Side-chain changes in a minibinder against a Pasteurella skyensis ANR family regulator

Target, an ANR family transcriptional regulator (possibly a single domain of it): MSGIVQSANATIKKQLDAERKATYIYVAKQARDIENQKNERYLEAVNLWRKAAKLARNYKNRIYALNRAEFLEAWGERIYQREKQGL

Starting binder, 91 residues: SDEEKIEKSLDRLLEIAKAAKKDDVDKEIEEQMKITFDDEFEFIIDEFGDKLSKKTLEKIKDVLEKFKKNMGSEEIVDKQLKAVDKLLEKQ

Modelled complex:
Amino acid sequence: MSGIVQSANATIKKQLDAERKATYIYVAKQARDIENQKNERYLEAVNLWRKAAKLARNYKNRIYALNRAEFLEAWGERIYQREKQGL
Amino acid sequence: SDEEKIEKSLDRLLEIAKAAKKDDVDKEIEEQMKITFDDEFEFIIDEFGDKLSKKTLEKIKDVLEKFKKNMGSEEIVDKQLKAVDKLLEKQ
Repeated sequence: MSGIVQSANATIKKQLDAERKATYIYVAKQARDIENQKNERYLEAVNLWRKAAKLARNYKNRIYALNRAEFLEAWGERIYQREKQGL
Repeated sequence: SDEEKIEKSLDRLLEIAKAAKKDDVDKEIEEQMKITFDDEFEFIIDEFGDKLSKKTLEKIKDVLEKFKKNMGSEEIVDKQLKAVDKLLEKQ
């Protein structure tokens, strides 16, 4: 009984972890980590923010993610070039 | 074109500031949102500086004050508000 219950709990935890990784929160965190590099990968962050927006279940999270994607599309190249120059 | 991009960025930030009544993301993401907003204001102010019109500077200030009220990013917001006020004095 105890071993079977612990095994089922571990399986459920893996399933919940996988579902969490497909959530808005996880995808937005990945997008943020990439954008913080301030390099040529900002386009990957744009794509991840747009993915996060599709996963968002409330208006605030969706418009936030879209704002991040649009900001990086508008300014990402300038941010990258500034960072290369040490500005 | 840069002025248009700045205006669109500020309009989006203003919409978020107005909607920021309750954050239903977890605490870690909430902290990242604060950092993100501070970075966007810092970029606009640092990149364009004295090229920003008085109208744009006043809009930046309005949006910053709404973020301070609603998001609690006081240290960075106060720094950026001081920078905006200094730029406004040059107008």

The site was a largely helical surface of the target, with aromatics (Tyr64, Phe71, Trp75) set among arginines (Arg32, Arg68, Arg78, Arg82). The binder's first helix ran past target Tyr64, Asn67, Glu70 and Trp75, while its second presented acidic groups to the arginines and phenylalanines to the area around Trp75. All structures and binding effects here were computed, not measured. Each mutant was compared with the parent sequence, meaning the best design up to that point.

1. The K5R mutant was predicted to bind the target about as well as the parent sequence. Lys5, in the binder's first helix, had rested against target Ala74 and Trp75, and arginine kept only the Trp75 contact. Either long, basic side chain apparently covered the ring adequately, and lysine stayed.

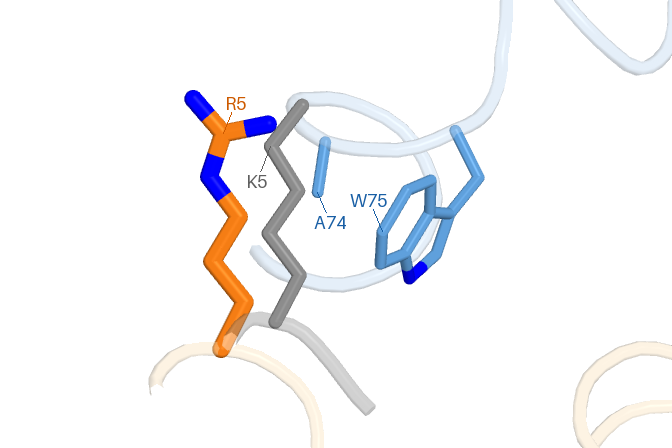
K5R beside target Ala74 and Trp75, with the old side chain in gray, the new one in orange and target residues in blue. Throughout, dashed lines are the polar contacts of just the one model drawn; the text counts only contacts that most of the models share.

2. Within the binder's second helix, F43W left predicted affinity about the same. Phe43 had sat against target Phe71, Trp75, Arg78 and Ile79. Tryptophan kept all of these and reached Arg82, so the patch seemed to have room for a larger ring without rewarding it. Phenylalanine was retained.

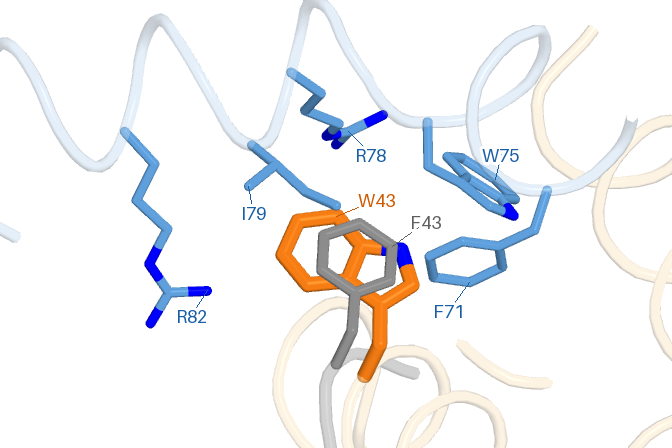
F43W with target Phe71, Trp75, Arg78, Ile79 and Arg82.

3. From what the model said, Q32M likely enhanced binding. Binder Gln32, in the second helix, had only grazed target Arg32 and Tyr64. Methionine settled against target Ala28, Lys29 and Arg32, and the neighboring binder Met33 picked up target Lys60. A flexible nonpolar chain probably suited the alanine and the hydrocarbon stems of those basic residues better than an amide did. Q32M entered the parent sequence.

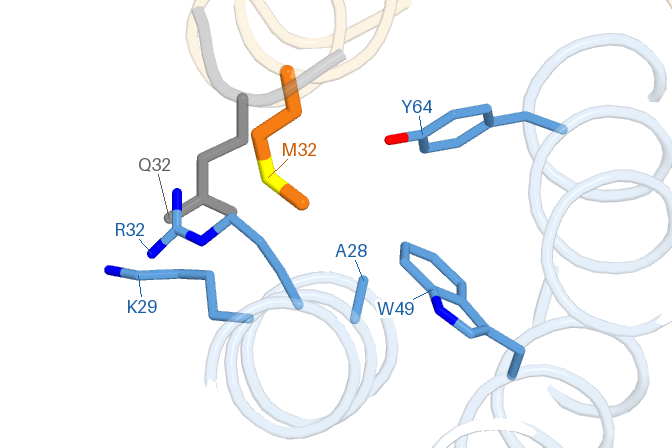
Q32M with target Ala28, Lys29, Arg32, Trp49 and Tyr64.

4. With D24K+E40Y introduced, binding was expected to stay about the same. In the binder's loop, Asp24 had been only marginally in reach of target Lys21 and Asn58, and Lys24 made a backbone hydrogen bond to Asn58. In the second helix, Tyr40 kept Glu40's contact with target Phe71 but gave up its salt bridge to Arg68. New contacts elsewhere with target Asn61 and Asn67 may have offset that loss, but the mutations' separate effects were unknown. Neither was kept.

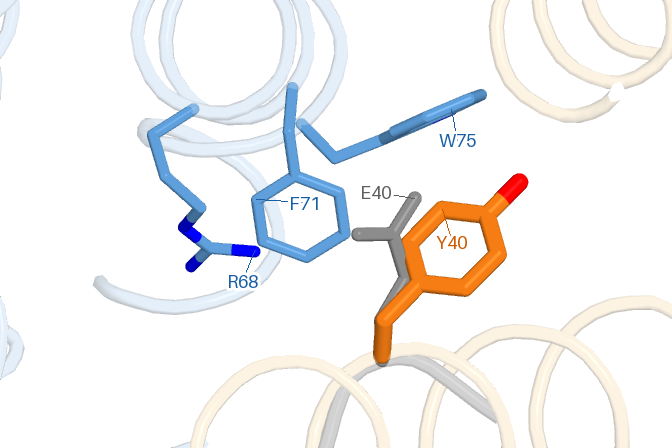
The E40Y half of the pair, with target Arg68, Phe71 and Trp75.

5. Predicted affinity for F48E came back sharply down. Phe48, in the binder's second helix, had lain against target Trp75 and Arg78. Glutamate still touched Trp75 and formed a salt bridge with Arg78, but binder Glu47 lost its own bridge to that arginine. The likely net result was an ion pair merely relocated at the cost of an aromatic ring, and Phe48 stayed.

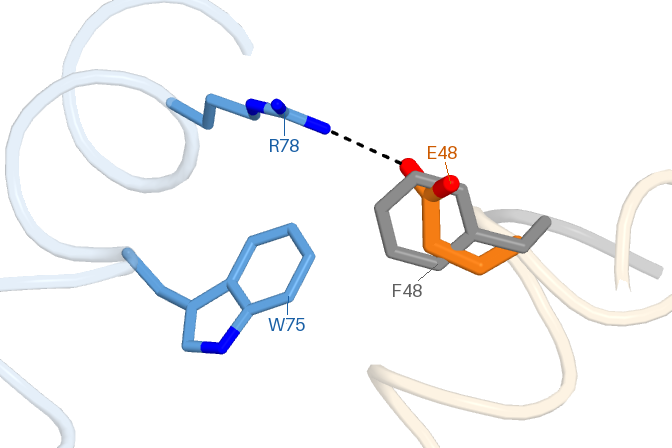
F48E next to target Trp75 and Arg78.

6. The F43T mutant was a far worse predicted binder than the parent sequence. Where the binder's phenylalanine had spanned target Phe71, Trp75, Arg78 and Ile79, threonine just brushed Ile79 and Arg82. Distant contacts went too, including binder Glu15's hydrogen bond to target Tyr59. Since tryptophan had been tolerated, threonine was probably too small and polar to cover this patch. It was discarded.

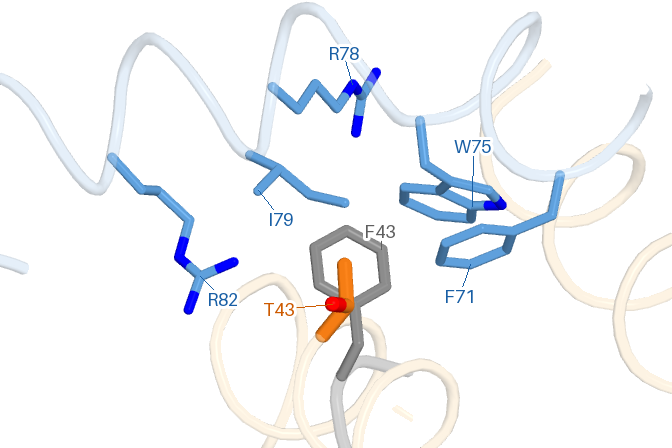
F43T with target Phe71, Trp75, Arg78, Ile79 and Arg82.

7. In the binder's first helix, A19L did not appreciably alter predicted affinity. Ala19 had touched target Tyr59 and Lys60, and leucine added Ile63 and a backbone hydrogen bond to Lys60. However, binder Ile16 lost Ile63, Glu15 lost Tyr59 and Phe37 lost Tyr64. The extra bulk seemed to trade some contacts for others, and alanine remained.

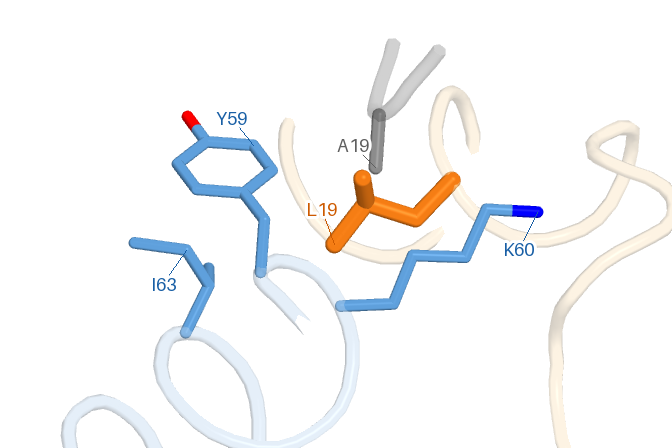
A19L with target Tyr59, Lys60 and Ile63.

8. According to the model, L13Y likely diminished binding. Leu13, in the binder's first helix, had hardly reached target Asn67, whereas tyrosine made firm contact. Elsewhere, binder Lys8 gained a salt bridge to target Glu70, and binder Phe37 lost target Tyr64. These contacts did not explain the decline, though the ring may have disturbed the fit between the binder's helices. Leucine was kept.

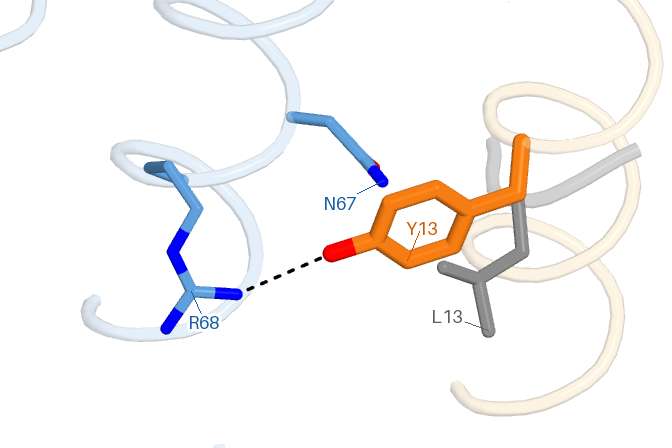
L13Y near target Asn67 and Arg68.

9. Introducing D26R was expected to weaken binding greatly. Asp26, in the binder's loop, had leaned on target Ile25, while arginine found no stable partner. Nearby, binder Val25 lost target Lys60, and binder Glu28 came away from target Lys29. A positive charge may have been unwelcome near the target's lysines, or aspartate may have helped shape the loop. The mutation was dropped.

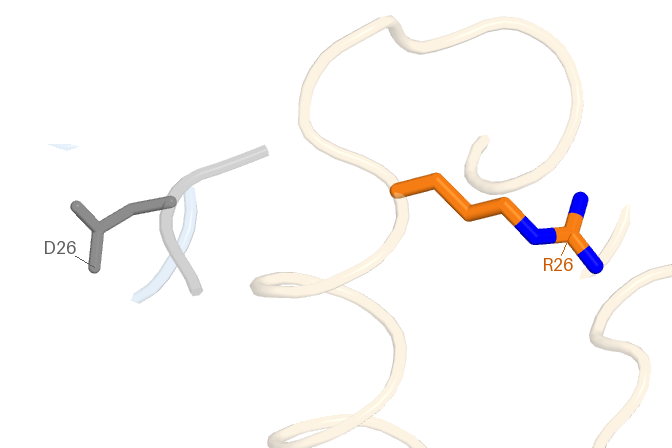
D26R with the old binder superimposed on the new pose, where no target residue was close enough to draw.

10. For E40R, the affinity prediction fell steeply. The binder's arginine still touched target Phe71, but it placed a positive charge beside target Arg68, where Glu40 had made a salt bridge. The mutant carrying Tyr40 had also lacked that bridge yet held level, albeit with a second mutation. That suggested repulsion mattered more than the missing bridge alone. Glu40 stayed.

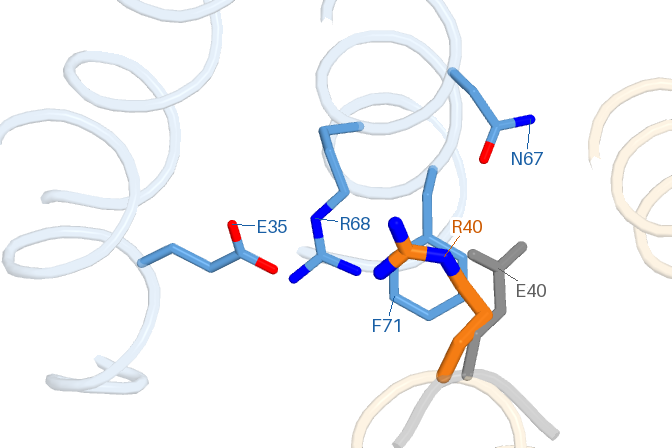
E40R with target Glu35, Asn67, Arg68 and Phe71.

11. Against this target, D26L was modelled as a worse binder than the parent sequence. Leucine extended the loop residue's contact from target Ile25 to Lys21 and Tyr24, but binder Ile29 lost Ile25, Met32 lost Lys29 and Glu15 lost Tyr59. With a neutral replacement also costly, though less so than arginine, aspartate itself seemed useful, perhaps by organizing the turn into the second helix. It was retained.

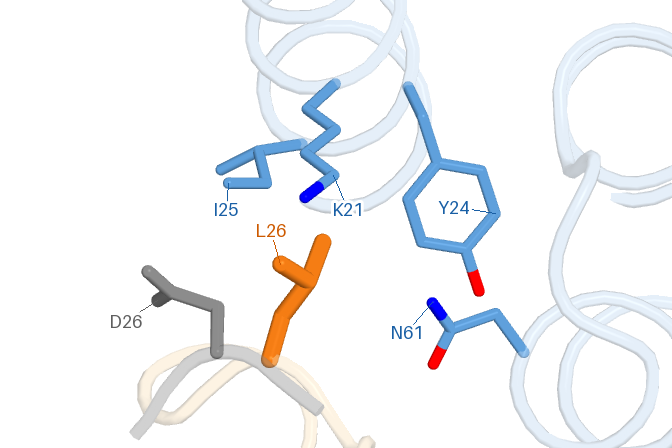
D26L with target Lys21, Tyr24, Ile25 and Asn61.

12. Within the binder, I16Y+F43Q greatly decreased predicted affinity. Ile16, in the first helix, had nestled against target Ile63, Tyr64 and Asn67, and Phe43 had covered the patch around Phe71 and Trp75. The mutant could not be placed reliably on the target, so its contacts were unknown. Losing the ring at 43 was a plausible cause, given F43T, but crowding by Tyr16 could also have contributed. Neither mutation was kept.

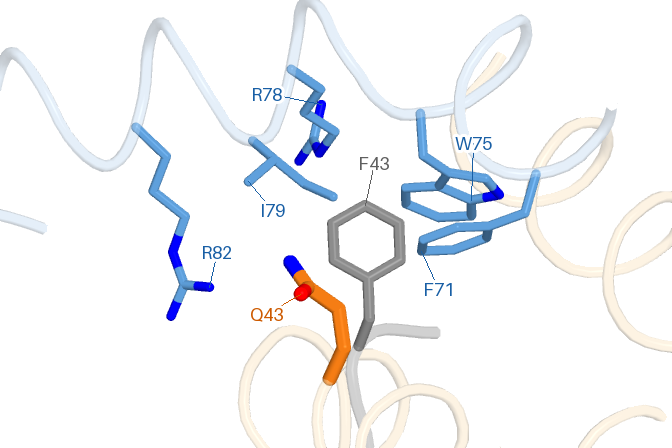
The F43Q half of the pair, with target Phe71, Trp75, Arg78, Ile79 and Arg82.

13. By the model's account, I16L likely had little effect on binding. The binder's leucine held on to target Ile63 and Tyr64 and exchanged Asn67 for Lys60. A similarly sized aliphatic side chain apparently filled this spot about equally well despite its different branching. Isoleucine stayed.

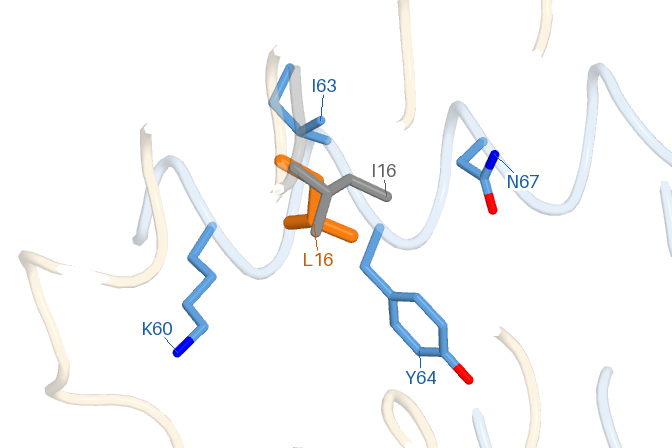
I16L with target Lys60, Ile63, Tyr64 and Asn67.

14. With R12K in the binder's first helix, binding was expected to improve. Arg12 had contacted target Asn67 and formed a salt bridge with Glu70. Lysine preserved both and also lay along Ile63 and Leu66. Its slimmer chain probably fitted that nonpolar surface while still delivering the charge, outweighing the loss of binder Ile6's contact with Trp75 and Phe43's with Arg78. R12K joined Q32M in the parent sequence.

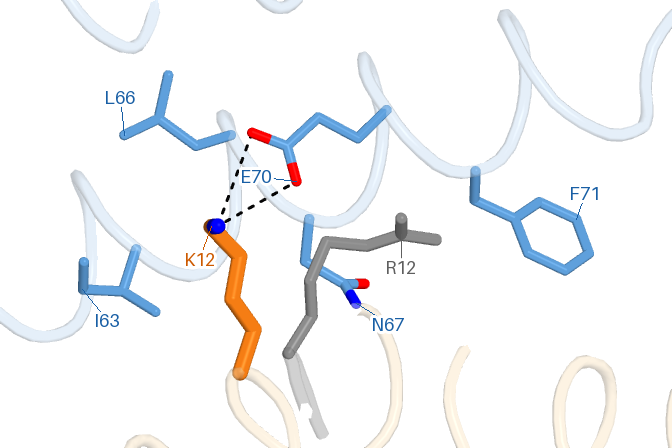
R12K with target Ile63, Leu66, Asn67, Glu70 and Phe71.

15. Predicted affinity for E47D came back flat. In the binder's second helix, the shorter aspartate still made glutamate's salt bridges to target Arg78 and Arg82, although binder Asp2 lost its bridge to Arg78. The flexible arginines could presumably accommodate either length of acid. Glutamate was left in place.

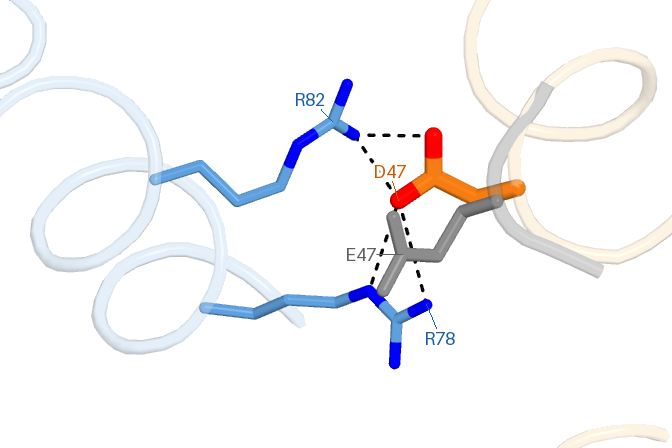
E47D with target Arg78 and Arg82.

16. The I35E+T36S mutant was a better predicted binder than the parent sequence. In the binder's second helix, Ile35 had made no lasting target contact, and Glu35 only skimmed target Arg32. Ser36 kept threonine's hydrogen bond to target Tyr64 and its contacts with Tyr64 and Arg68. The gains appeared nearby, where binder Met32 made a backbone hydrogen bond to Tyr64 and binder Asp39 a salt bridge to Arg32. Added negative charge or a smaller residue at 36 might have allowed closer seating, but neither was tested alone. Both were carried forward.

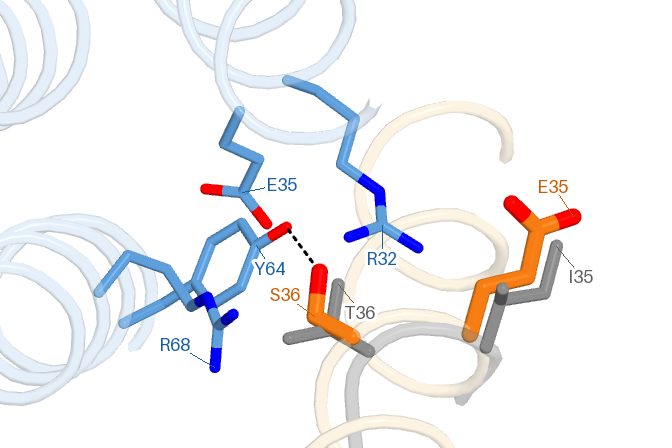
I35E+T36S with target Arg32, Glu35, Tyr64 and Arg68.

The best design overall was R12K+Q32M+I35E+T36S, predicted to bind far better than the starting binder, with a confidently modelled interface.

Final sequence: SDEEKIEKSLDKLLEIAKAAKKDDVDKEIEEMMKESFDDEFEFIIDEFGDKLSKKTLEKIKDVLEKFKKNMGSEEIVDKQLKAVDKLLEKQ

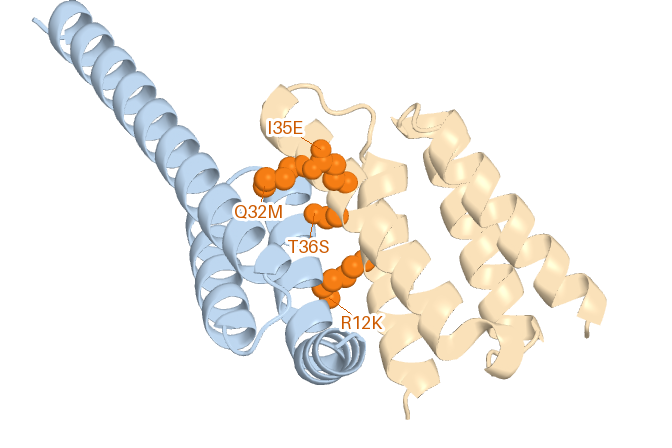
The final complex, with the target in pale blue, the binder in pale orange and side chains that differ from the start as orange spheres.

Taken together, the predictions favored large aromatics on the target's Phe71 and Trp75 patch, with phenylalanine or tryptophan at binder position 43 and phenylalanine at 48. Around target Ile63 and Tyr64 they favored isoleucine or leucine at 16, and lysine at 12 to combine nonpolar contact with a salt bridge to Glu70. Methionine at 32 suited the surface formed by target Ala28, Lys29 and Arg32. The target's arginines were matched by acids at binder positions 39, 40 and 47, with either length serving at 47. A hydroxyl at 36 bonded to target Tyr64, and serine there was favored in combination with Glu35.

The predictions argued against small or charged replacements for the phenylalanines, a positive charge facing target Arg68, tyrosine at binder position 13, and exchanging the loop's Asp26 for arginine or leucine. Extra bulk at 19 or 43 brought no predicted benefit, and a new contact was often paid for by losing one nearby.